The target was a DapH/DapD/GlmU-related protein from an uncultured Eubacterium species, possibly a single domain of it.

Target sequence: MLPHGIKGVHISKNAVIGKGCTIFHHCTIGSNTFGDSKHTGSPIIGDNVFIGAGAIIIGGIRIGDNVRIGAGCIVSDDIPDNATVVMPKPVVIEHSSYRCNKYKLIK

The binder was an 83-residue minibinder, starting from this sequence: SPNYLVVKREDMTPEIMILLLEHEKAALKMLGNEEGAKIIEKVIQRIKEGKIDVRKDYDKIFQVIMYAYFKDYEEALKVLESM

Structure prediction before any mutation:
Amino acid sequence: MLPHGIKGVHISKNAVIGKGCTIFHHCTIGSNTFGDSKHTGSPIIGDNVFIGAGAIIIGGIRIGDNVRIGAGCIVSDDIPDNATVVMPKPVVIEHSSYRCNKYKLIK
Amino acid sequence: SPNYLVVKREDMTPEIMILLLEHEKAALKMLGNEEGAKIIEKVIQRIKEGKIDVRKDYDKIFQVIMYAYFKDYEEALKVLESM
């Protein structure tokens, strides 16, 4: 089930998605064609899977039944049935002086 | 190495569920859905207070997340009150 008003969802035509799944805004379910990846191909997603906003599911991996994928997760390995996938806390690296975060502008 | 945690339902903890909900709250805010984010914050607070059991109420928590994204705030609050 896609929530009303979903935008930016991309699903590879070769992906398999089971029944009763809920896919939120800006998710990507895509193939992996890189030659040295152990998970080449497109995802196979089970039944009753919750895919949180901005999640990316990439490659020939199996997402089990009743899985909950939290917002923003980038999933590239198999996930067992009945599991919850959560992004860890960000690593914060402090600097002793200010650093320029501006991108080089091309004008 | 994966940049995520994988937790079986039976091993869910308040700390891990709150981490997930903080990310859902941030996503709702990014989408301009401030009311949905406020509802998620209420769930977070009730978990911190011990009023929600993240294992027993697991499915209801995800129903609240779903309703918040759908902007079905009345239904989200009904589910929240049932926990």

The site on the target included a strand running through Thr84, Val85 and Val86, neighbouring strands bearing Phe50 and Arg68, and loops carrying Phe24, Ala53 and Ala71. The starting binder paired its own strand with the target's and laid its first and third helices against the adjoining surface. All structures and outcomes here were model predictions, not experimental results. Each round altered the best design so far, and every substitution was in the binder.

In round 1, the binder was modified through Asn3 to Tyr and Leu19 to Val, and its predicted affinity fell. The model could not place the variant reliably. Asn3 had only grazed the target, whereas Leu19, in the first helix, had rested on the target's Val86, Pro88 and Lys89. The shorter valine may have fallen short of that patch, though the two changes could not be separated.

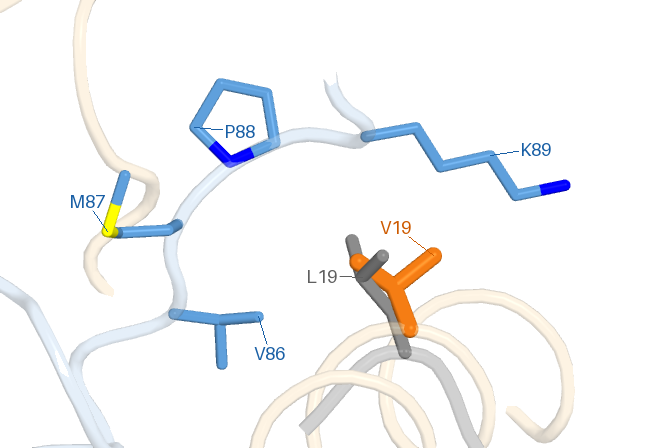
Leu19 to Val beside the target's Val86, Pro88 and Lys89, with the old side chain gray, the new one orange and target residues blue. Throughout, dashed lines are the polar contacts of just the one model drawn; the text goes by what most predictions agree on, which may be fewer bonds.

In round 2, Leu5 to Arg and Ile65 to Arg left the binder's predicted hold much looser than that of the best design so far, with no dependable pose. Leu5 had formed a backbone hydrogen bond with the target's Val86, and Ile65, in the third helix, had leaned on the target's Phe50. Long, charged side chains probably suited these nonpolar surroundings poorly.

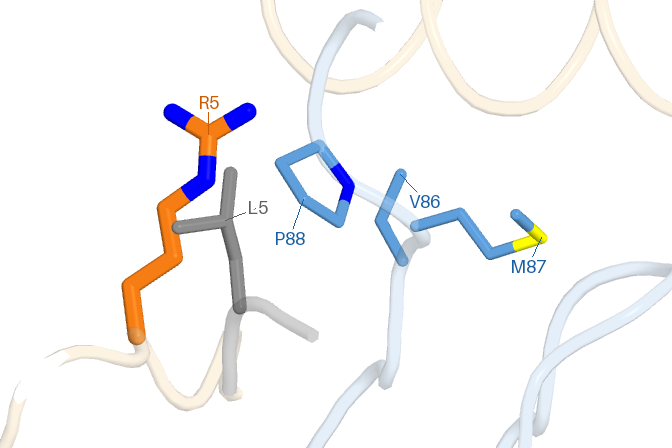
Leu5 to Arg, overlaid on the earlier pose, near the target's Val86, Met87 and Pro88.

Carrying Val7 to Tyr, Glu24 to Gln and Phe70 to Leu, the round 3 variant was greatly impaired in predicted binding. Its placement was uncertain. Val7 had paired with the backbone of the target's Thr84, Glu24 had hydrogen-bonded to the backbone of the target's Ala71, and Phe70 had covered the target's Met1 and Pro3. With separate parts of the interface altered at once, no single cause stood out.

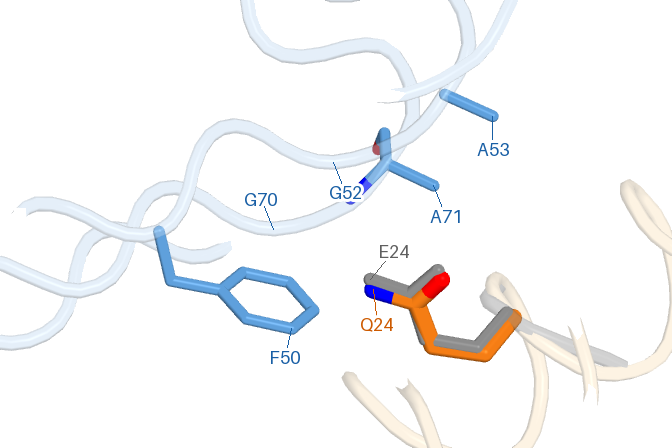
Glu24 to Gln, overlaid on the earlier pose, near the target's Phe50, Ala53 and Ala71.

Given Asn3 to Arg, Val7 to Phe and Lys8 to Asn, the round 4 variant was expected to fall far short of the best design so far. No trustworthy complex emerged. Asn3 and Lys8 had made only glancing contact, while Val7 sat within the paired strand. Valine favors strand geometry, and this second aromatic replacement suggested that a ring might crowd the position.

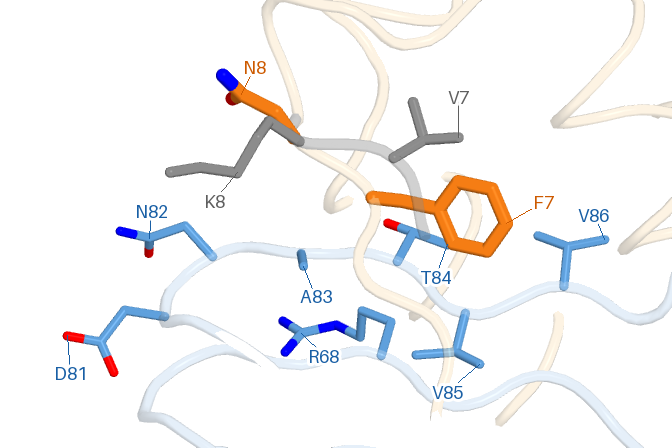
Val7 to Phe and Lys8 to Asn, overlaid on the earlier pose, along the target's Asn82, Ala83 and Thr84.

By the model's reckoning, round 5's variant, with Leu5 to Ser, Phe62 to Glu and Phe70 to Tyr, was a weaker binder than the best design so far. Its pose was unresolved. Phe62 had lain against the target's Phe50 and Arg68, and glutamate, although complementary to arginine, would offer the target's ring little nonpolar surface. The added hydroxyl groups at positions 5 and 70 may also have mattered.

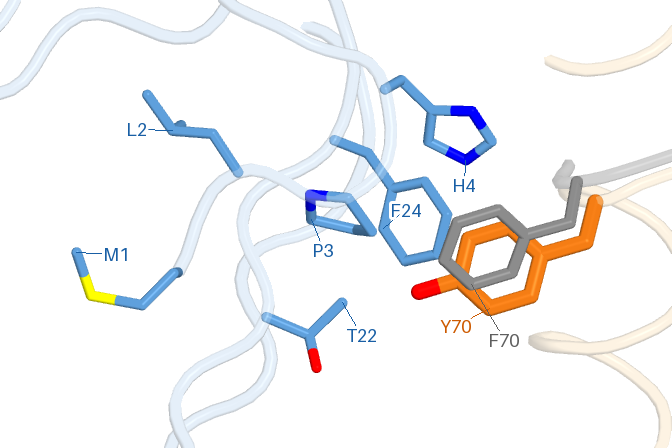
Phe70 to Tyr near the target's Met1, Pro3 and Phe24.

Round 6 assessed Arg9 to Asp with Leu20 to Phe, and the variant was predicted to bind more strongly than the best design so far. Phe20 met the target's Gly70 and Val86, as leucine had, plausibly filling more of the space that glycine leaves open. Asp9 lost the old backbone hydrogen bond to the target's Asn82 and only brushed the surface, but it removed a positive charge near the target's Arg68. Elsewhere, the binder's Val6 reached the target's Pro80, and Met66 replaced Ile65 against the target's Phe50. Both substitutions were carried forward.

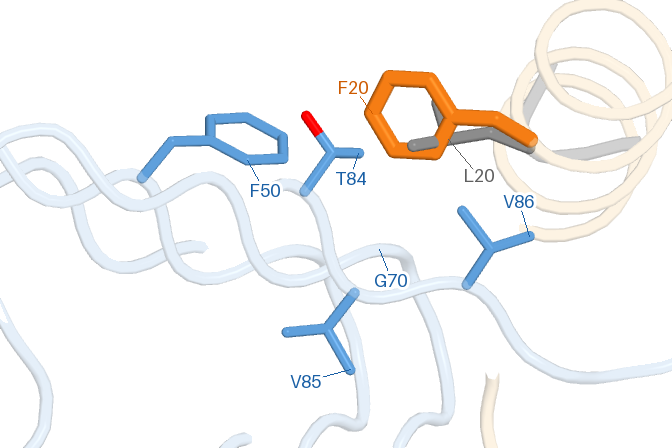
Leu20 to Phe beside the target's Phe50, Gly70 and Val86.

In round 7, the changes were Phe20 to Gln and Glu24 to Leu, and predicted affinity dropped sharply. The model found no convincing arrangement. Glutamine put a polar group where the ring had covered the target's Gly70 and Val86, while leucine could not supply a side-chain hydrogen bond to the target's Ala71. Polarity had probably ended up misplaced at both positions.

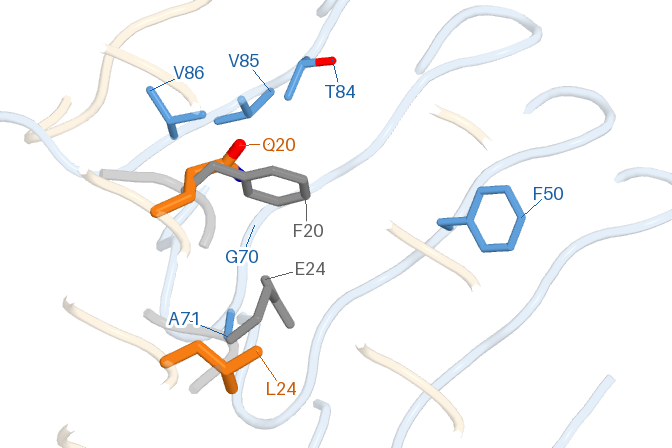
Phe20 to Gln and Glu24 to Leu near the target's Gly70, Ala71 and Val86.

In round 8, His23 to Trp and Tyr58 to Ile tightened the predicted hold relative to the best design so far. Trp23 preserved histidine's hydrogen bond to the backbone of the target's Met87 and lay against that residue with a broader ring. Ile58 gave up tyrosine's hydrogen bond to the target's Thr84 and scarcely reached the target's Arg68. The smaller residue may have made room for its neighbours, since the binder's Asp9 now formed a salt bridge with Arg68 and its Phe20 reached Thr84. The binder's Ile65 also returned to the target's Phe50. Both substitutions were kept.

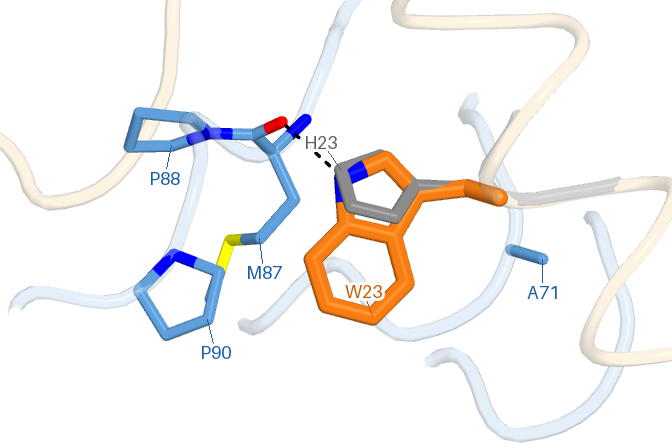
His23 to Trp beside the target's Met87, Pro88 and Pro90.

With Ala27 to Met, Phe62 to Leu and Tyr69 to Phe, the round 9 variant was improved in predicted binding. Met27 settled onto the target's Ala53 and Ala71, which alanine had hardly reached. Leu62 maintained contact with the target's Phe50 and Arg68, and Phe69 added the target's His25 to its existing partners, Phe24 and Ala53. The binder's Asp9 regained the backbone bond to the target's Asn82, although its Asp59 lost a salt bridge to the target's Arg68. A closer nonpolar fit was a plausible reason for the gain, and all three substitutions were carried forward.

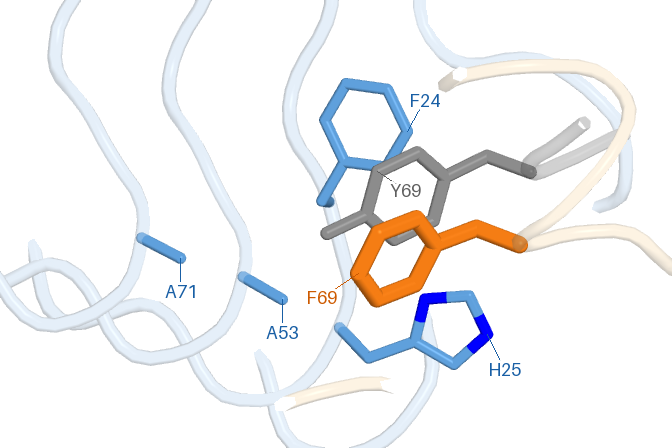
Tyr69 to Phe among the target's Phe24, His25 and Ala53.

Given Tyr4 to Phe and Glu24 to Arg, the round 10 variant was expected to bind far less well than the best design so far. It could not be positioned with confidence. Tyr4 had nestled against the target's Ile74, Val75 and Val85, and phenylalanine removed only its hydroxyl. Arginine was the more drastic change, reversing the charge of the side chain bonded to the backbone of the target's Ala71. Every replacement of Glu24 had now accompanied a large loss, though none had been tested alone.

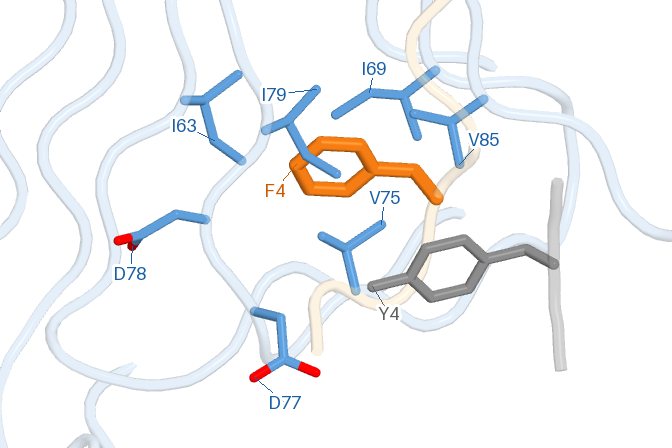
Tyr4 to Phe, overlaid on the earlier pose, near the target's Val75, Ile79 and Val85.

In round 11, the model rated the variant with Leu62 to Thr, Ile65 to Asn and Met66 to Ile a weaker binder than the best design so far. Thr62 still touched the target's Arg68 but lost Phe50, and Asn65 only skimmed the target's Phe24 and Phe50, which isoleucine had covered. Ile66 shifted from the target's Phe24 to Thr22 and Phe50. The third helix seemed to need substantial hydrophobic side chains over these rings.

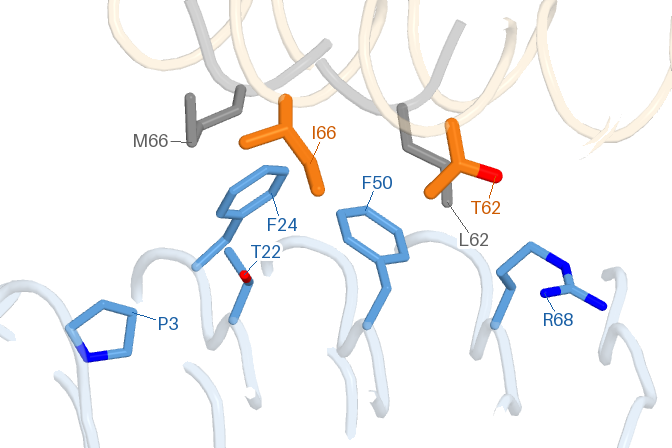
Met66 to Ile and Leu62 to Thr near the target's Phe24, Phe50 and Arg68.

Round 12 tested Leu62 to Phe, Met66 to Ala and Phe70 to Leu, and the variant was predicted to bind much less strongly. Ala66 all but lost the target's Phe24. Where Phe70 had spanned the target's Pro3, His4, Phe24 and His25, leucine reached only Pro3. Phe62 kept leucine's partners, but the binder's Phe20 lost the target's Phe50 and Arg68. Uncovering the target's Phe24 and crowding the binder's Phe20 could both have contributed.

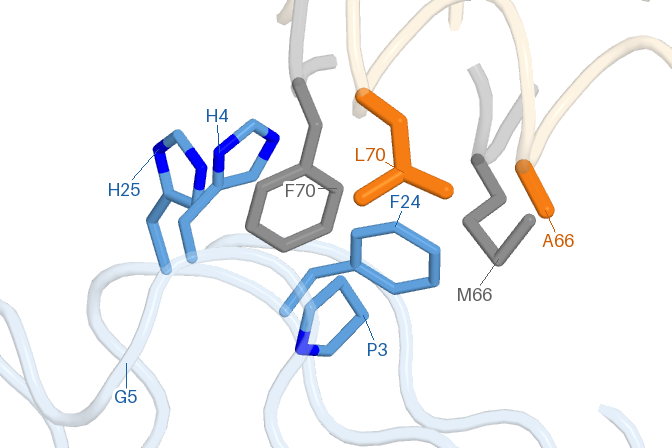
Phe70 to Leu and Met66 to Ala near the target's Pro3, His4, Phe24 and His25.

In round 13, the binder was modified through Asp9 to Leu, Ile58 to Tyr and Phe70 to Arg, and its predicted affinity fell steeply. No reliable pose was obtained. Leucine could reproduce neither Asp9's salt bridge to the target's Arg68 nor its hydrogen bond to the target's Asn66. Tyrosine restored bulk beside that arginine, and Arg70 put a flexible, charged chain where a ring had fitted. Any of these might have been costly.

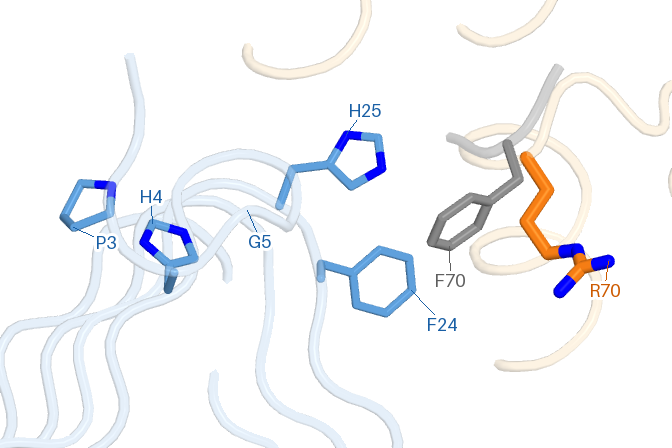
Phe70 to Arg near the target's Pro3, His4, Phe24 and His25.

In round 14, Met12 to Ile, Phe20 to Met and Leu62 to Phe left the modelled hold looser than that of the best design so far. Ile12, like methionine, touched the target's Thr84, and Phe62 stayed on the target's Phe50 and Arg68. The clearest change was at position 20, where the ring had by then spanned the target's Phe50, Arg68, Gly70, Thr84 and Val86. Methionine retained only Gly70 and Val86, suggesting that breadth mattered as well as hydrophobicity.

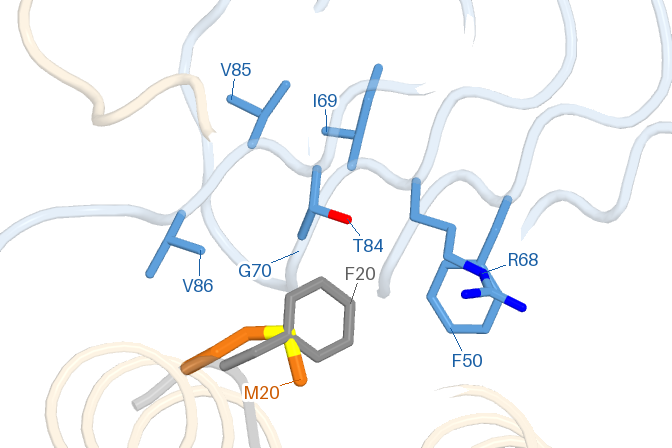
Phe20 to Met among the target's Phe50, Arg68, Gly70, Thr84 and Val86.

Carrying Ile16 to Tyr and Leu19 to Lys, the round 15 variant was severely impaired in computed binding, and its position on the target was indeterminate. Ile16 had lightly touched the target's Val86, and Leu19 had rested on the target's Val86 and Pro88. A bulky ring might not have fitted there, and lysine brought charge to a nonpolar patch close to the target's Lys89.

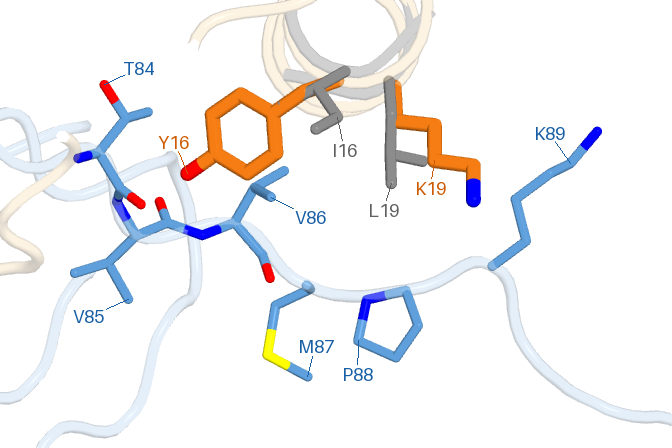
Leu19 to Lys and Ile16 to Tyr, overlaid on the earlier pose, near the target's Val86, Pro88 and Lys89.

Given Tyr4 to Asn and Leu5 to Thr, the round 16 variant was expected to trail the best design so far by a wide margin. The model did not settle on a pose. Tyr4 had covered the target's Ile74, Val75 and Val85, and Leu5 had both paired with and leaned on the target's Val86. Smaller polar residues could in principle keep the backbone pairing, but probably sacrificed the hydrophobic contact supporting it.

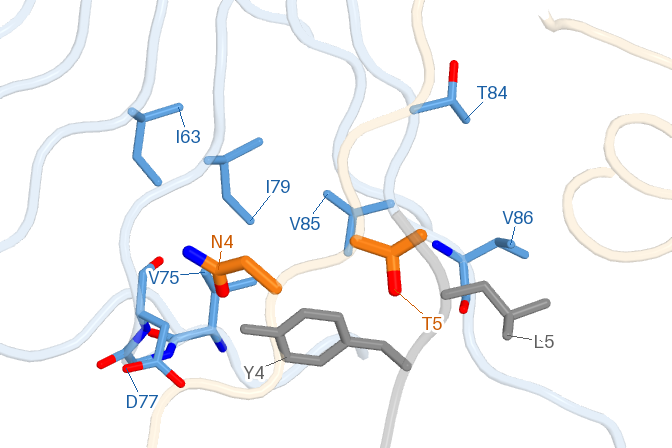
Tyr4 to Asn and Leu5 to Thr, overlaid on the earlier pose, near the target's Val75, Val85 and Val86.

By the model's reckoning, round 17's variant, with Ile58 to Tyr and Leu62 to Phe, was a much weaker binder than the best design so far. Both substitutions restored starting residues. Tyr58 recovered its hydrogen bond to the target's Thr84, Phe62 kept the target's Phe50 and Arg68, and the binder's Asp59 again paired with that arginine. However, the binder's Asp9 lost both its salt bridge to Arg68 and its backbone bond to the target's Asn82, and Leu5 lost side-chain contact with the target's Val86. The larger rings appeared to gain local contacts at their neighbours' expense.

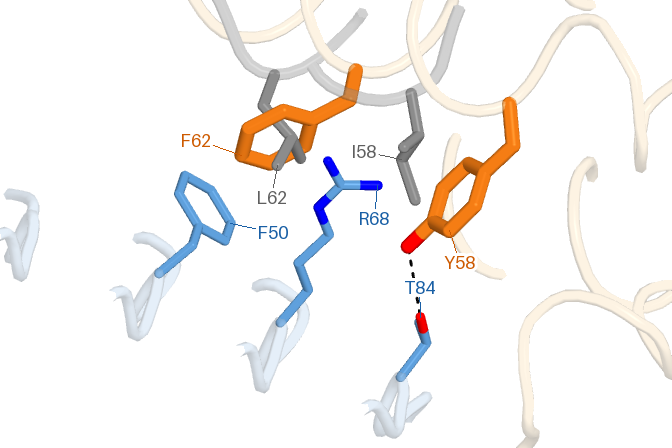
Leu62 to Phe and Ile58 to Tyr beside the target's Phe50, Arg68 and Thr84.

Round 18 assessed Phe20 to Leu with Met27 to Gln, and the variant was predicted to bind far less strongly than the best design so far. Of the ring's broad footprint, Leu20 kept only the target's Val86. Gln27 still met the target's Ala53 and Ala71, but with a polar tip. The shrunken contact at position 20 was the likelier cause, although it was not isolated.

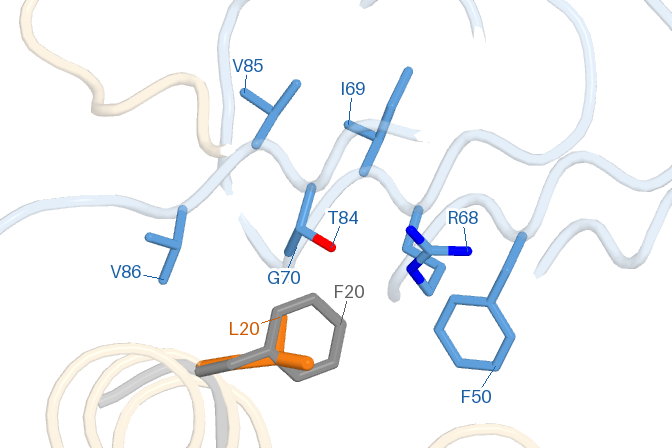
Phe20 to Leu among the target's Phe50, Arg68, Gly70, Thr84 and Val86.

The best design overall came from round 9. It combined Arg9 to Asp, Leu20 to Phe, His23 to Trp, Ala27 to Met, Tyr58 to Ile, Phe62 to Leu and Tyr69 to Phe, and was predicted to bind far better than the start, with a confidently modelled interface.

Final sequence: SPNYLVVKDEDMTPEIMILFLEWEKAMLKMLGNEEGAKIIEKVIQRIKEGKIDVRKDIDKILQVIMYAFFKDYEEALKVLESM

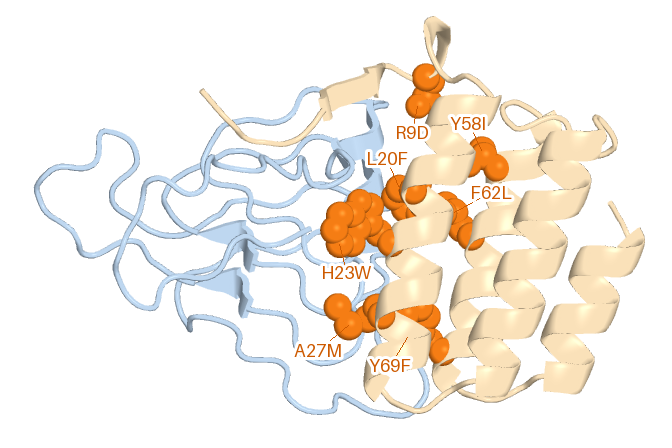
The whole final complex, with the target pale blue, the binder pale orange and side chains that differ from the start as orange spheres.

Because substitutions always came in groups, the preferences of individual positions remained inferences. The predictions favored a binder strand paired with the target's Thr84 and Val86, with Tyr4, Leu5 and Val7 retained, followed by an aspartate at position 9 facing the target's Arg68. In the first helix, they favored Leu19 on the target's Val86 and Pro88, a broad aromatic at 20 over the target's Gly70, and methionine at 27 against the target's Ala53 and Ala71. Trp23 and Glu24 supplied hydrogen bonds to the target's backbone. In the third helix, they favored aliphatic residues at 58 and 62 beside the target's Arg68, hydrophobic ones at 65 and 66, and phenylalanines at 69 and 70 around the target's Phe24 and His25. They argued against charged or small polar residues on the nonpolar patches, replacing the binder's Glu24, shrinking its Phe20 or Phe70, and placing bulky rings at position 7 or at 58 and 62.